Scientist: The target is a cellulase-like protein from Rhodobacterales, with this sequence: MILRCGLALVLMASAAFAQQAATEATGAQLRGVDRINGETFEIIVPKGQTAKLDRISIRLNACRYPVGNPSGDAFASLEVRDIDSGAFIFSGWMIASSPALSAMDHPRYDIWVMRCTTS

The starting binder is: QERISAEAAAKAAKKYPELVRIAQMISGYMPGYEGFLERVLRAILDDEDPDKIREDIREALKSPQ

This is the structural model for those sequences.
């Protein structure tokens, strides 16, 4: 009896968490470091657009944030390419609250998402 | 395979709240990963190495395009 209620609760709780998770944004604010000169910088990329940084391109496919809390966290789907070769440097999701999980591997630049932009 | 009870899921979330929070978001945000939360919860309850769970999370985040 209690076990059946608990099993159903776990299933519904998982679905409820997923349903409350995200709202799609119109862009993202990224932050980066140039490890050669120590400078930090900011880049704002609209959804579906590409920014250039030196010899790399940064495309934002999506940015999602918690429903009702656009500054709470940010999930950004990014494609980062070497402009000269066209090869991917990074392709996947970055999470603002856990930037180390999706670290970009580049000899000069580190880039991560700070927040989604809503307009 | 048996579903995880609410009590067991809460126990896993108390043990590794960051891993569960991230797994919840992956399951909700990333198409094709709807079962990822349950997999992480089972790994925690089976006392699997949290570093391996963290690596599984990193792999999920490197989704194909």
């Amino acid at each position: 009896m209690i076990l059946r209620c608990g099993l159903a609760l776990v299933l519904m709780a998982s679905a409820a968490f997923a349903q409350q998770a995200a709202t799609e944004a119109t862009g993202a604010q990224l932050r980066g470091v140039d490890r050669i000169n120590g400078e930090t910088f900011e880049i704002i990329v609209p959804k579906g657009q590409t920014a250039k940084l030196d010899r790399i391109s940064i495309r934002l496919n999506a940015c999602r944030y918690p429903v009702g809390n656009p500054s709470g966290d940010a999930f950004a789907s990014l494609e980062v390419r070497d402009i000269d070769s066209g090869a991917f440097i990074f392709s996947g999701w970055m999470i603002a609250s856990s930037p180390a999980l999706s670290a970009m591997d580049h000899p000069r630049y580190d880039i991560w998402v700070m927040r989604c932009t809503t307009s | 395979q048996e579903r995880i009870s609410a009590e067991a899921a809460a126990k896993a979330a108390k043990k590794y709240p960051e891993l569960v929070r991230i797994a919840q978001m992956i399951s909700g945000y990333m198409p094709g990963y709807e079962g990822f939360l349950e997999r992480v919860l089972r790994a925690i309850l089976d006392d699997e190495d949290p570093d391996k769970i963290r690596e599984d999370i990193r792999e999920a985040l490197k989704s194909p395009q």

All structures and outcomes here are computed predictions, with nothing measured in an experiment.

Imagine a design that differs from the starting binder only by I4N. How does its affinity compare?

Colleague: Its predicted affinity is roughly unchanged. In this binder loop, neither isoleucine nor asparagine makes lasting contact with the target. The starting binder remains the parent.

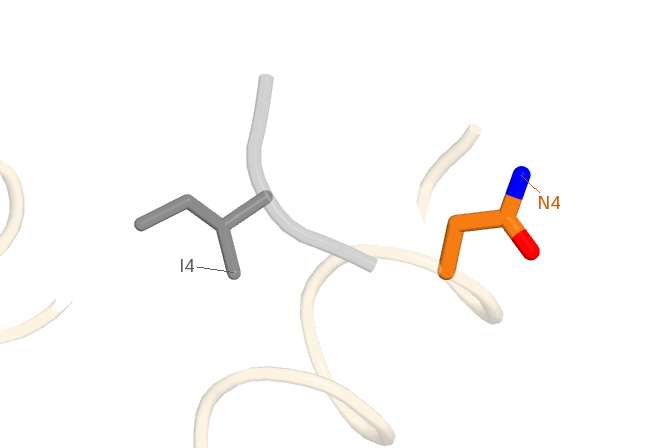
I4N, with the old binder laid onto the new pose, the old side chain gray and the new orange; target residues, blue in close-ups, are too distant to draw. Here and below, any dashes link polar atoms that lie close in one sampled model; a bond that most other predictions lack is treated as absent in the text.

Scientist: Is Y29I/R58K better, worse or a tie?

Colleague: Better, by prediction, and it becomes the parent. In binder helix 2, Ile29 keeps the tyrosine's contacts with target Ala22, Arg64 and Phe75, adding Trp93 and a backbone hydrogen bond to Arg64. A compact hydrophobic side chain may suit that partly aromatic patch. In helix 4, Lys58 rests on target Leu101 as arginine does. Elsewhere, the binder gains contacts with target Gln20 and Phe17. This design alone cannot separate the two substitutions.

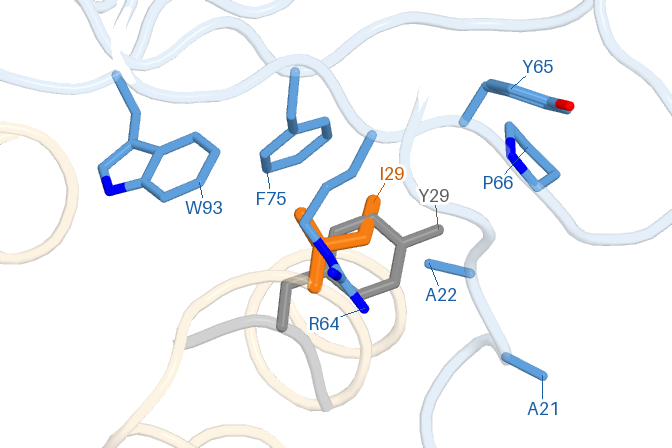
Y29I beside target Ala22, Arg64, Phe75 and Trp93.

Scientist: I need a binder at least as good as the parent. Does A13E/A60I clear that bar?

Colleague: Yes, it is predicted to match the parent, which stays. These positions, in binder helices 1 and 4, do not consistently reach the target before or after, which may explain why added charge and bulk matter little.

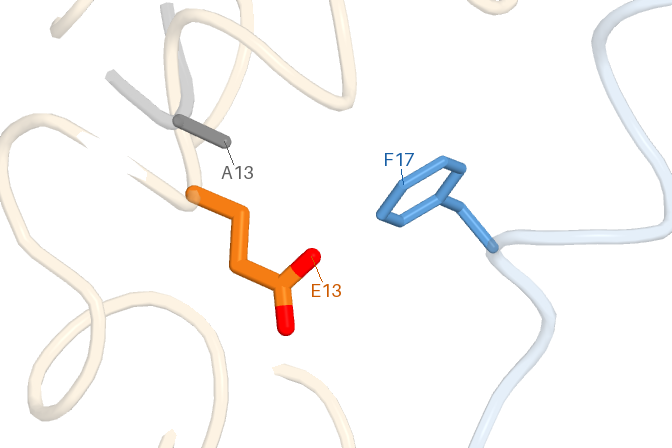
A13E near target Phe17.

Scientist: Would S27A be a stronger or weaker candidate?

Colleague: Neither; it is modelled as equivalent and is not kept. Serine and alanine in binder helix 2 both lie against target Gln19, so the hydroxyl seems dispensable here.

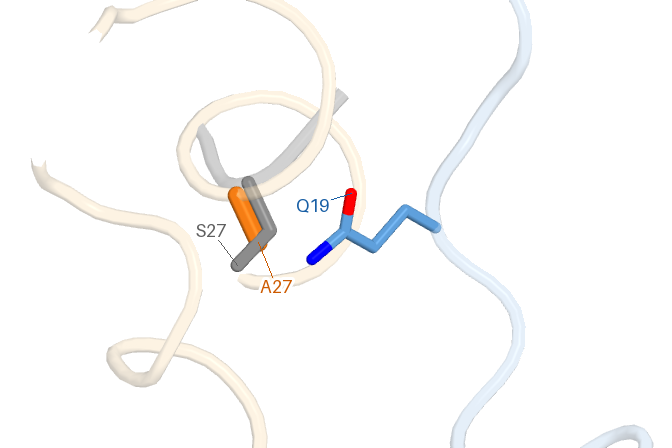
S27A beside target Gln19.

Scientist: What happens to affinity with A6K/I26A?

Colleague: It is expected to be comparable, so the parent stands. In binder helix 1, Lys6 loses alanine's contact with target Ala13. In helix 2, Ala26 only grazes target Phe75, where isoleucine sits snugly. New contacts from binder Ile22 and Ile29 may compensate.

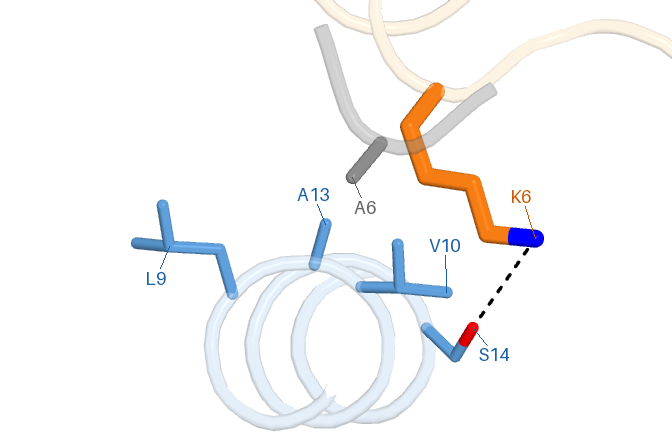
A6K near target Leu9, Val10, Ala13 and Ser14.

Scientist: How would you tag A6V/E18N?

Colleague: As a predicted tie, leaving the parent in place. Binder Val6 reaches target Phe17 as well as Ala13, while Asn18 in helix 2 gives up glutamate's faint contact with target Ser98. The extra hydrophobic contact brings no evident net benefit.

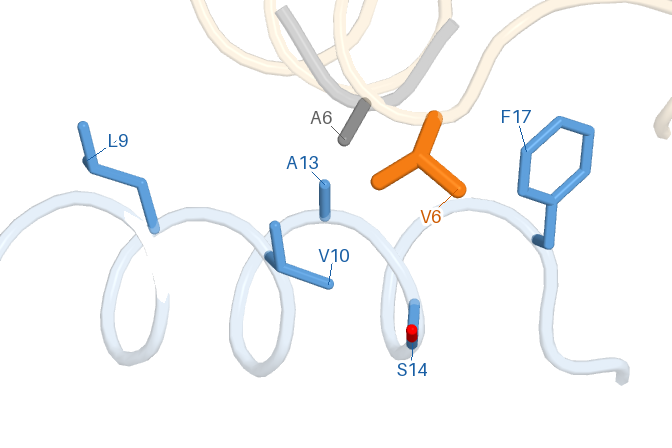
A6V near target Ala13, Ser14 and Phe17.

Scientist: Is P31L at least as good as the parent?

Colleague: Yes, it matches in the predictions, without replacing it. Proline in this binder loop just brushes target Trp93, and leucine just brushes target Arg64, so the position seems peripheral.

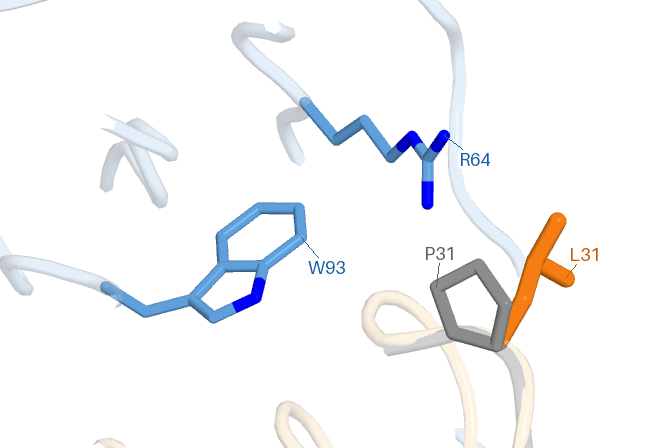
P31L with target Arg64 and Trp93.

Scientist: Is I29W stronger or weaker?

Colleague: Neither, as computed, so binder Ile29 stays. Tryptophan retains target Ala22, Phe75 and the backbone bond to Arg64. It trades packing against Arg64 and Trp93 for Gln20, Tyr65 and Pro66, and hydrogen-bonds to the Gln20 backbone. The larger ring apparently makes an even exchange.

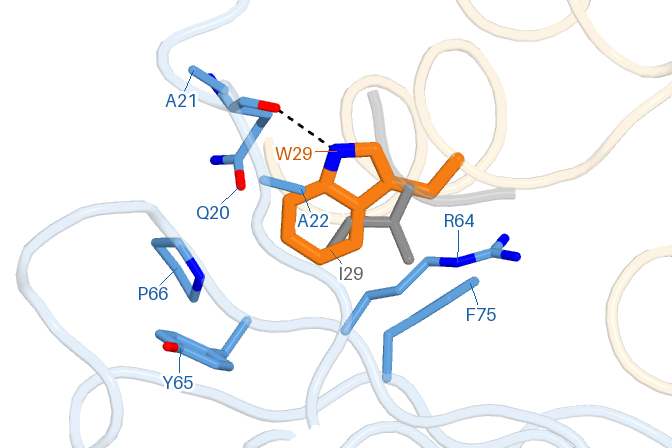
I29W among target Gln20, Ala22, Arg64, Tyr65, Pro66 and Phe75.

Scientist: Suppose the only difference is K58R. How does affinity compare?

Colleague: Predicted affinity is about the same, and binder Lys58 stays. Both residues lean on target Leu101, presumably through their hydrocarbon stems. Since this design is the starting binder with only Y29I, it points to Ile29 as the source of the earlier gain.

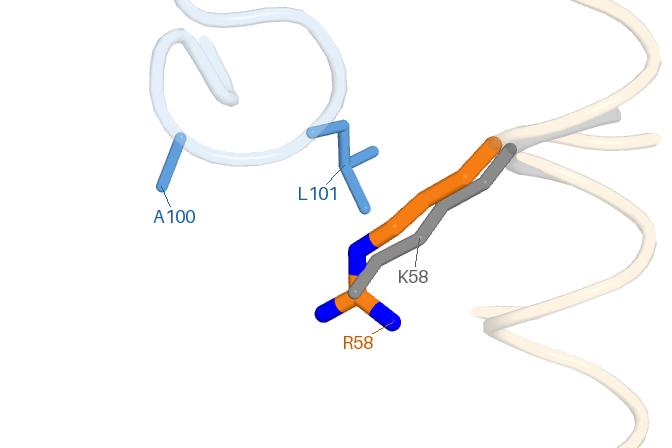
K58R beside target Ala100 and Leu101.

Scientist: Better, worse or tie for L37P?

Colleague: Better in the predictions, making it the new parent. Proline in binder helix 3 keeps leucine's contact with target Phe17. Meanwhile, binder Gln24 gains hydrogen bonds to the backbone of target Ala15 and Ala16, and contact with Ala18. Proline often disrupts helices but can suit their first turn, and here it may help this target segment settle against the binder.

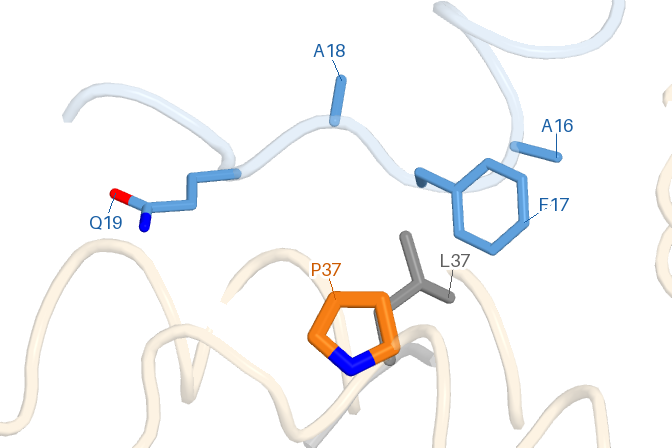
L37P with target Ala16, Phe17, Ala18 and Gln19.

Scientist: Does S27A clear the bar set by this parent?

Colleague: Yes, it is predicted to surpass it by far, and is carried forward. Binder Ala27 still meets target Gln19, binder Arg54 gains target Leu101, and binder Ile29 loses its backbone bond to target Arg64. Those shifts do not explain so large a gain. The same substitution ties without Pro37, so its value appears to depend on that background.

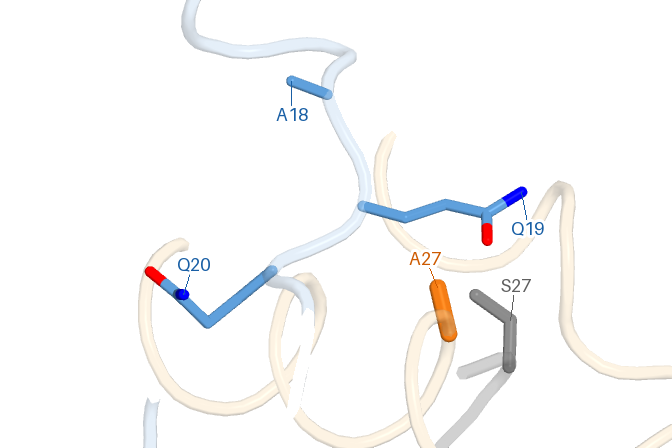
S27A with target Ala18, Gln19 and Gln20.

Scientist: Would I22V/I26V bind more strongly or more weakly?

Colleague: Far more weakly, the prediction suggests, so the parent stays. In binder helix 2, residue 22 shifts from target Ile95 to Leu101, and residue 26 loses its light touch on target Phe75. Binder Ile29 also loses target Ala22 and Arg64. Shortening both side chains may loosen the helix's fit, though neither can be blamed alone, and an earlier design tolerates Ala26.

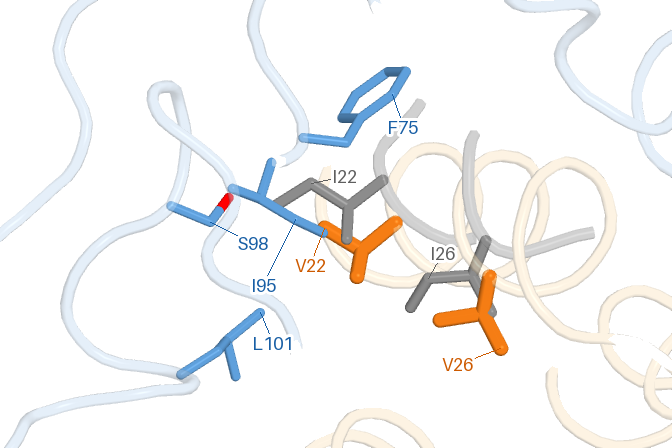
I22V/I26V with target Phe75, Ile95, Ser98 and Leu101.

Scientist: Picture the parent with just L41A. Where does affinity go?

Colleague: Far lower, as modelled, so leucine stays. In binder helix 3, Leu41 covers target Ala16 and Phe17, whereas alanine reaches only Phe17. Binder Gln24 also loses its bonds to target Ala15 and Ala16. Leucine's bulk probably helps hold that segment in position.

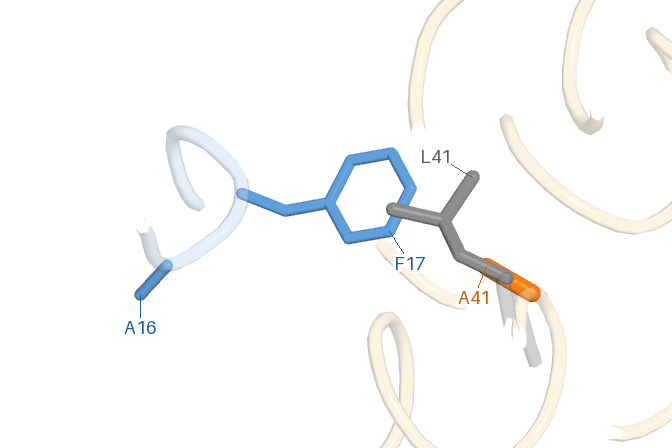
L41A beside target Ala16 and Phe17.

Scientist: Which tag does A6T get?

Colleague: Worse, by prediction, and it is dropped. Neither residue at binder position 6 holds a contact with the target in this background. Binder Leu61 loses target Leu101, and binder Ser63 its backbone bond to target Trp93, but the local contacts offer no explanation.

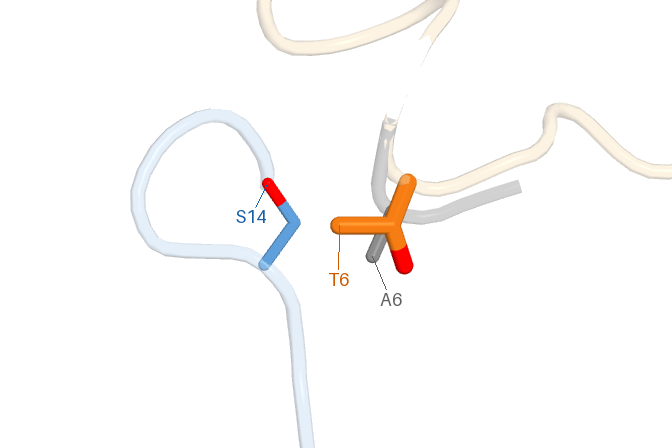
A6T near target Ser14.

Scientist: Does A9I measure up to the parent?

Colleague: No, it is predicted to fall short and is set aside. Both residues in binder helix 1 touch target Phe17. With Ile9, however, binder Ile4 loses that ring and binder Gln24 loses its bonds to target Ala15 and Ala16. The branched side chain may crowd the site.

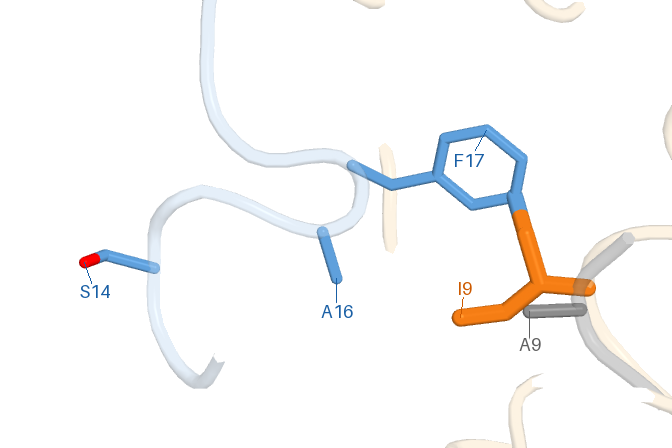
A9I with target Ser14, Ala16 and Phe17.

Scientist: Is I29Y a stronger or weaker candidate?

Colleague: Much weaker, as computed, so isoleucine stays. Binder Tyr29 adds target Gln20, Tyr65, Pro66 and a backbone bond to Arg64, but loses Trp93. Binder Met25 also loses target Pro66. Tryptophan gives up Trp93 too yet ties on an earlier parent, so neither that loss nor size alone explains this. A wider footprint need not mean a better fit.

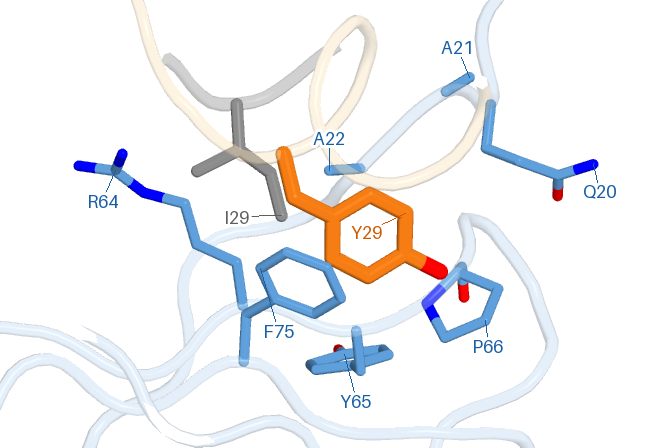
I29Y among target Gln20, Ala22, Arg64, Tyr65, Pro66 and Phe75.

Scientist: How does the affinity of A10H/K62D compare?

Colleague: It is expected to be far lower, and neither substitution is kept. In binder helix 1, His10 skims target Phe17, where alanine has no lasting contact. In helix 4, Lys62 lightly touches target Ser91 and Gly92, and aspartate only Ser91. Binder Ile29, Leu61 and Gln65 lose target Ala22, Leu101 and Asn61, respectively. Added bulk, reversed charge or both could be responsible.

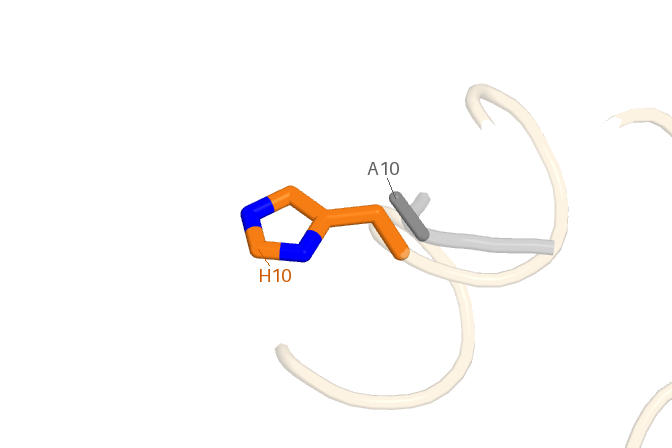
A10H, with no target residue near enough to draw.

Scientist: Would you call I4W better, worse or a tie?

Colleague: Worse, according to the prediction, so the parent holds. Binder Ile4 now rests against target Phe17, while tryptophan finds no stable partner. This loop position, indifferent to asparagine at the start, seems to matter once it joins the interface.

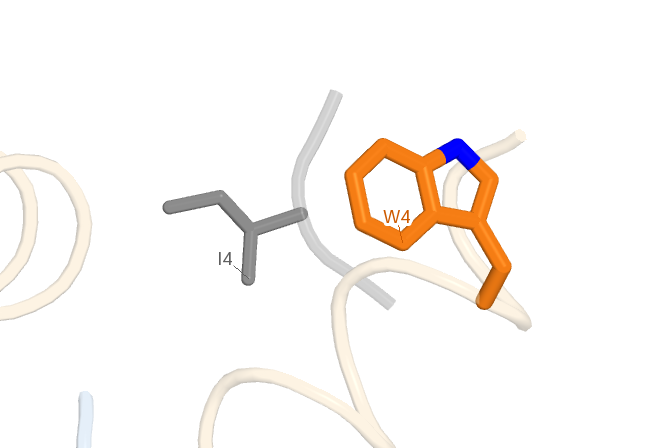
I4W, with the old binder laid onto the new pose and no target residue near enough to draw.

Scientist: Does E34R meet the parent's standard?

Colleague: No, it is modelled as falling short and is not adopted. Both side chains in this binder loop lie against target Gln19, though binder Ile29 loses target Ala22. The charge reversal may be unfavorable, but the contacts do not show why.

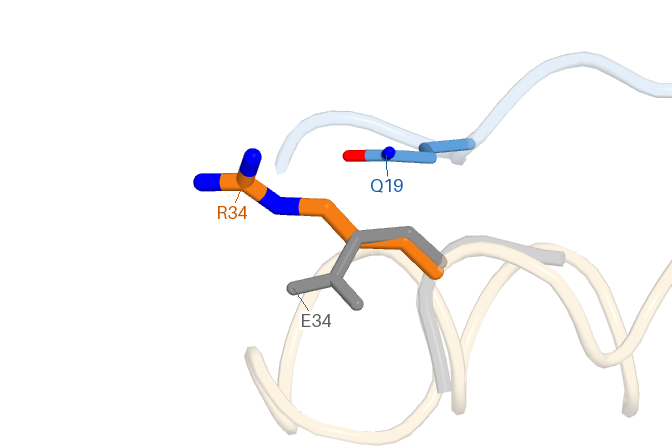
E34R beside target Gln19.

Scientist: Which design is best overall?

Colleague: S27A/Y29I/L37P/R58K, which is predicted to be far better than the starting binder and has a confidently modelled interface.

Its sequence is: QERISAEAAAKAAKKYPELVRIAQMIAGIMPGYEGFPERVLRAILDDEDPDKIREDIKEALKSPQ

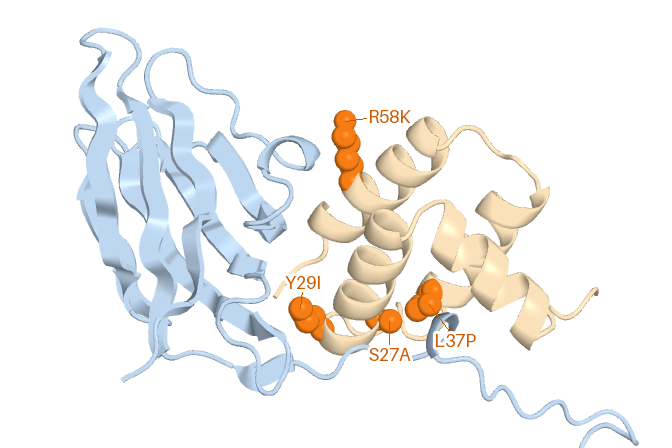
The final complex, with the target pale blue, the binder pale orange and the side chains changed by S27A/Y29I/L37P/R58K as orange spheres.

Scientist: What does this target want from a binder?

Colleague: The predictions favor closely fitted hydrophobic side chains in two regions. Across target Phe75, Trp93, Ile95 and Leu101, the binder lays Ile22, Met25, Ile29, Met30 and Leu61, with lysine or arginine at 58. Isoleucine is preferred to tyrosine at 29. Around target Phe17, the favored binder residues are aliphatic Ile4, small Ala9, rigid Pro37 and bulky Leu41. Nearby, Ala27 and Glu34 meet target Gln19, with the alanine's benefit appearing only alongside Pro37.

Polar contacts complete the modelled interface. Binder Arg21 forms a salt bridge with target Asp73 and a hydrogen bond to Ser97, binder Gln24 bonds to the backbone of target Ala15, Ala16 and Gln20, and binder Leu61 and Ser63 make backbone bonds with target Trp93. No substitution tests those binder residues directly.

The predictions argue against shrinking binder Leu41, shortening Ile22 and Ile26 together, or introducing Trp4, Thr6, Ile9, Arg34 or the His10 and Asp62 pair. They favor preserving the fit in both regions over simply adding bulk or contacts.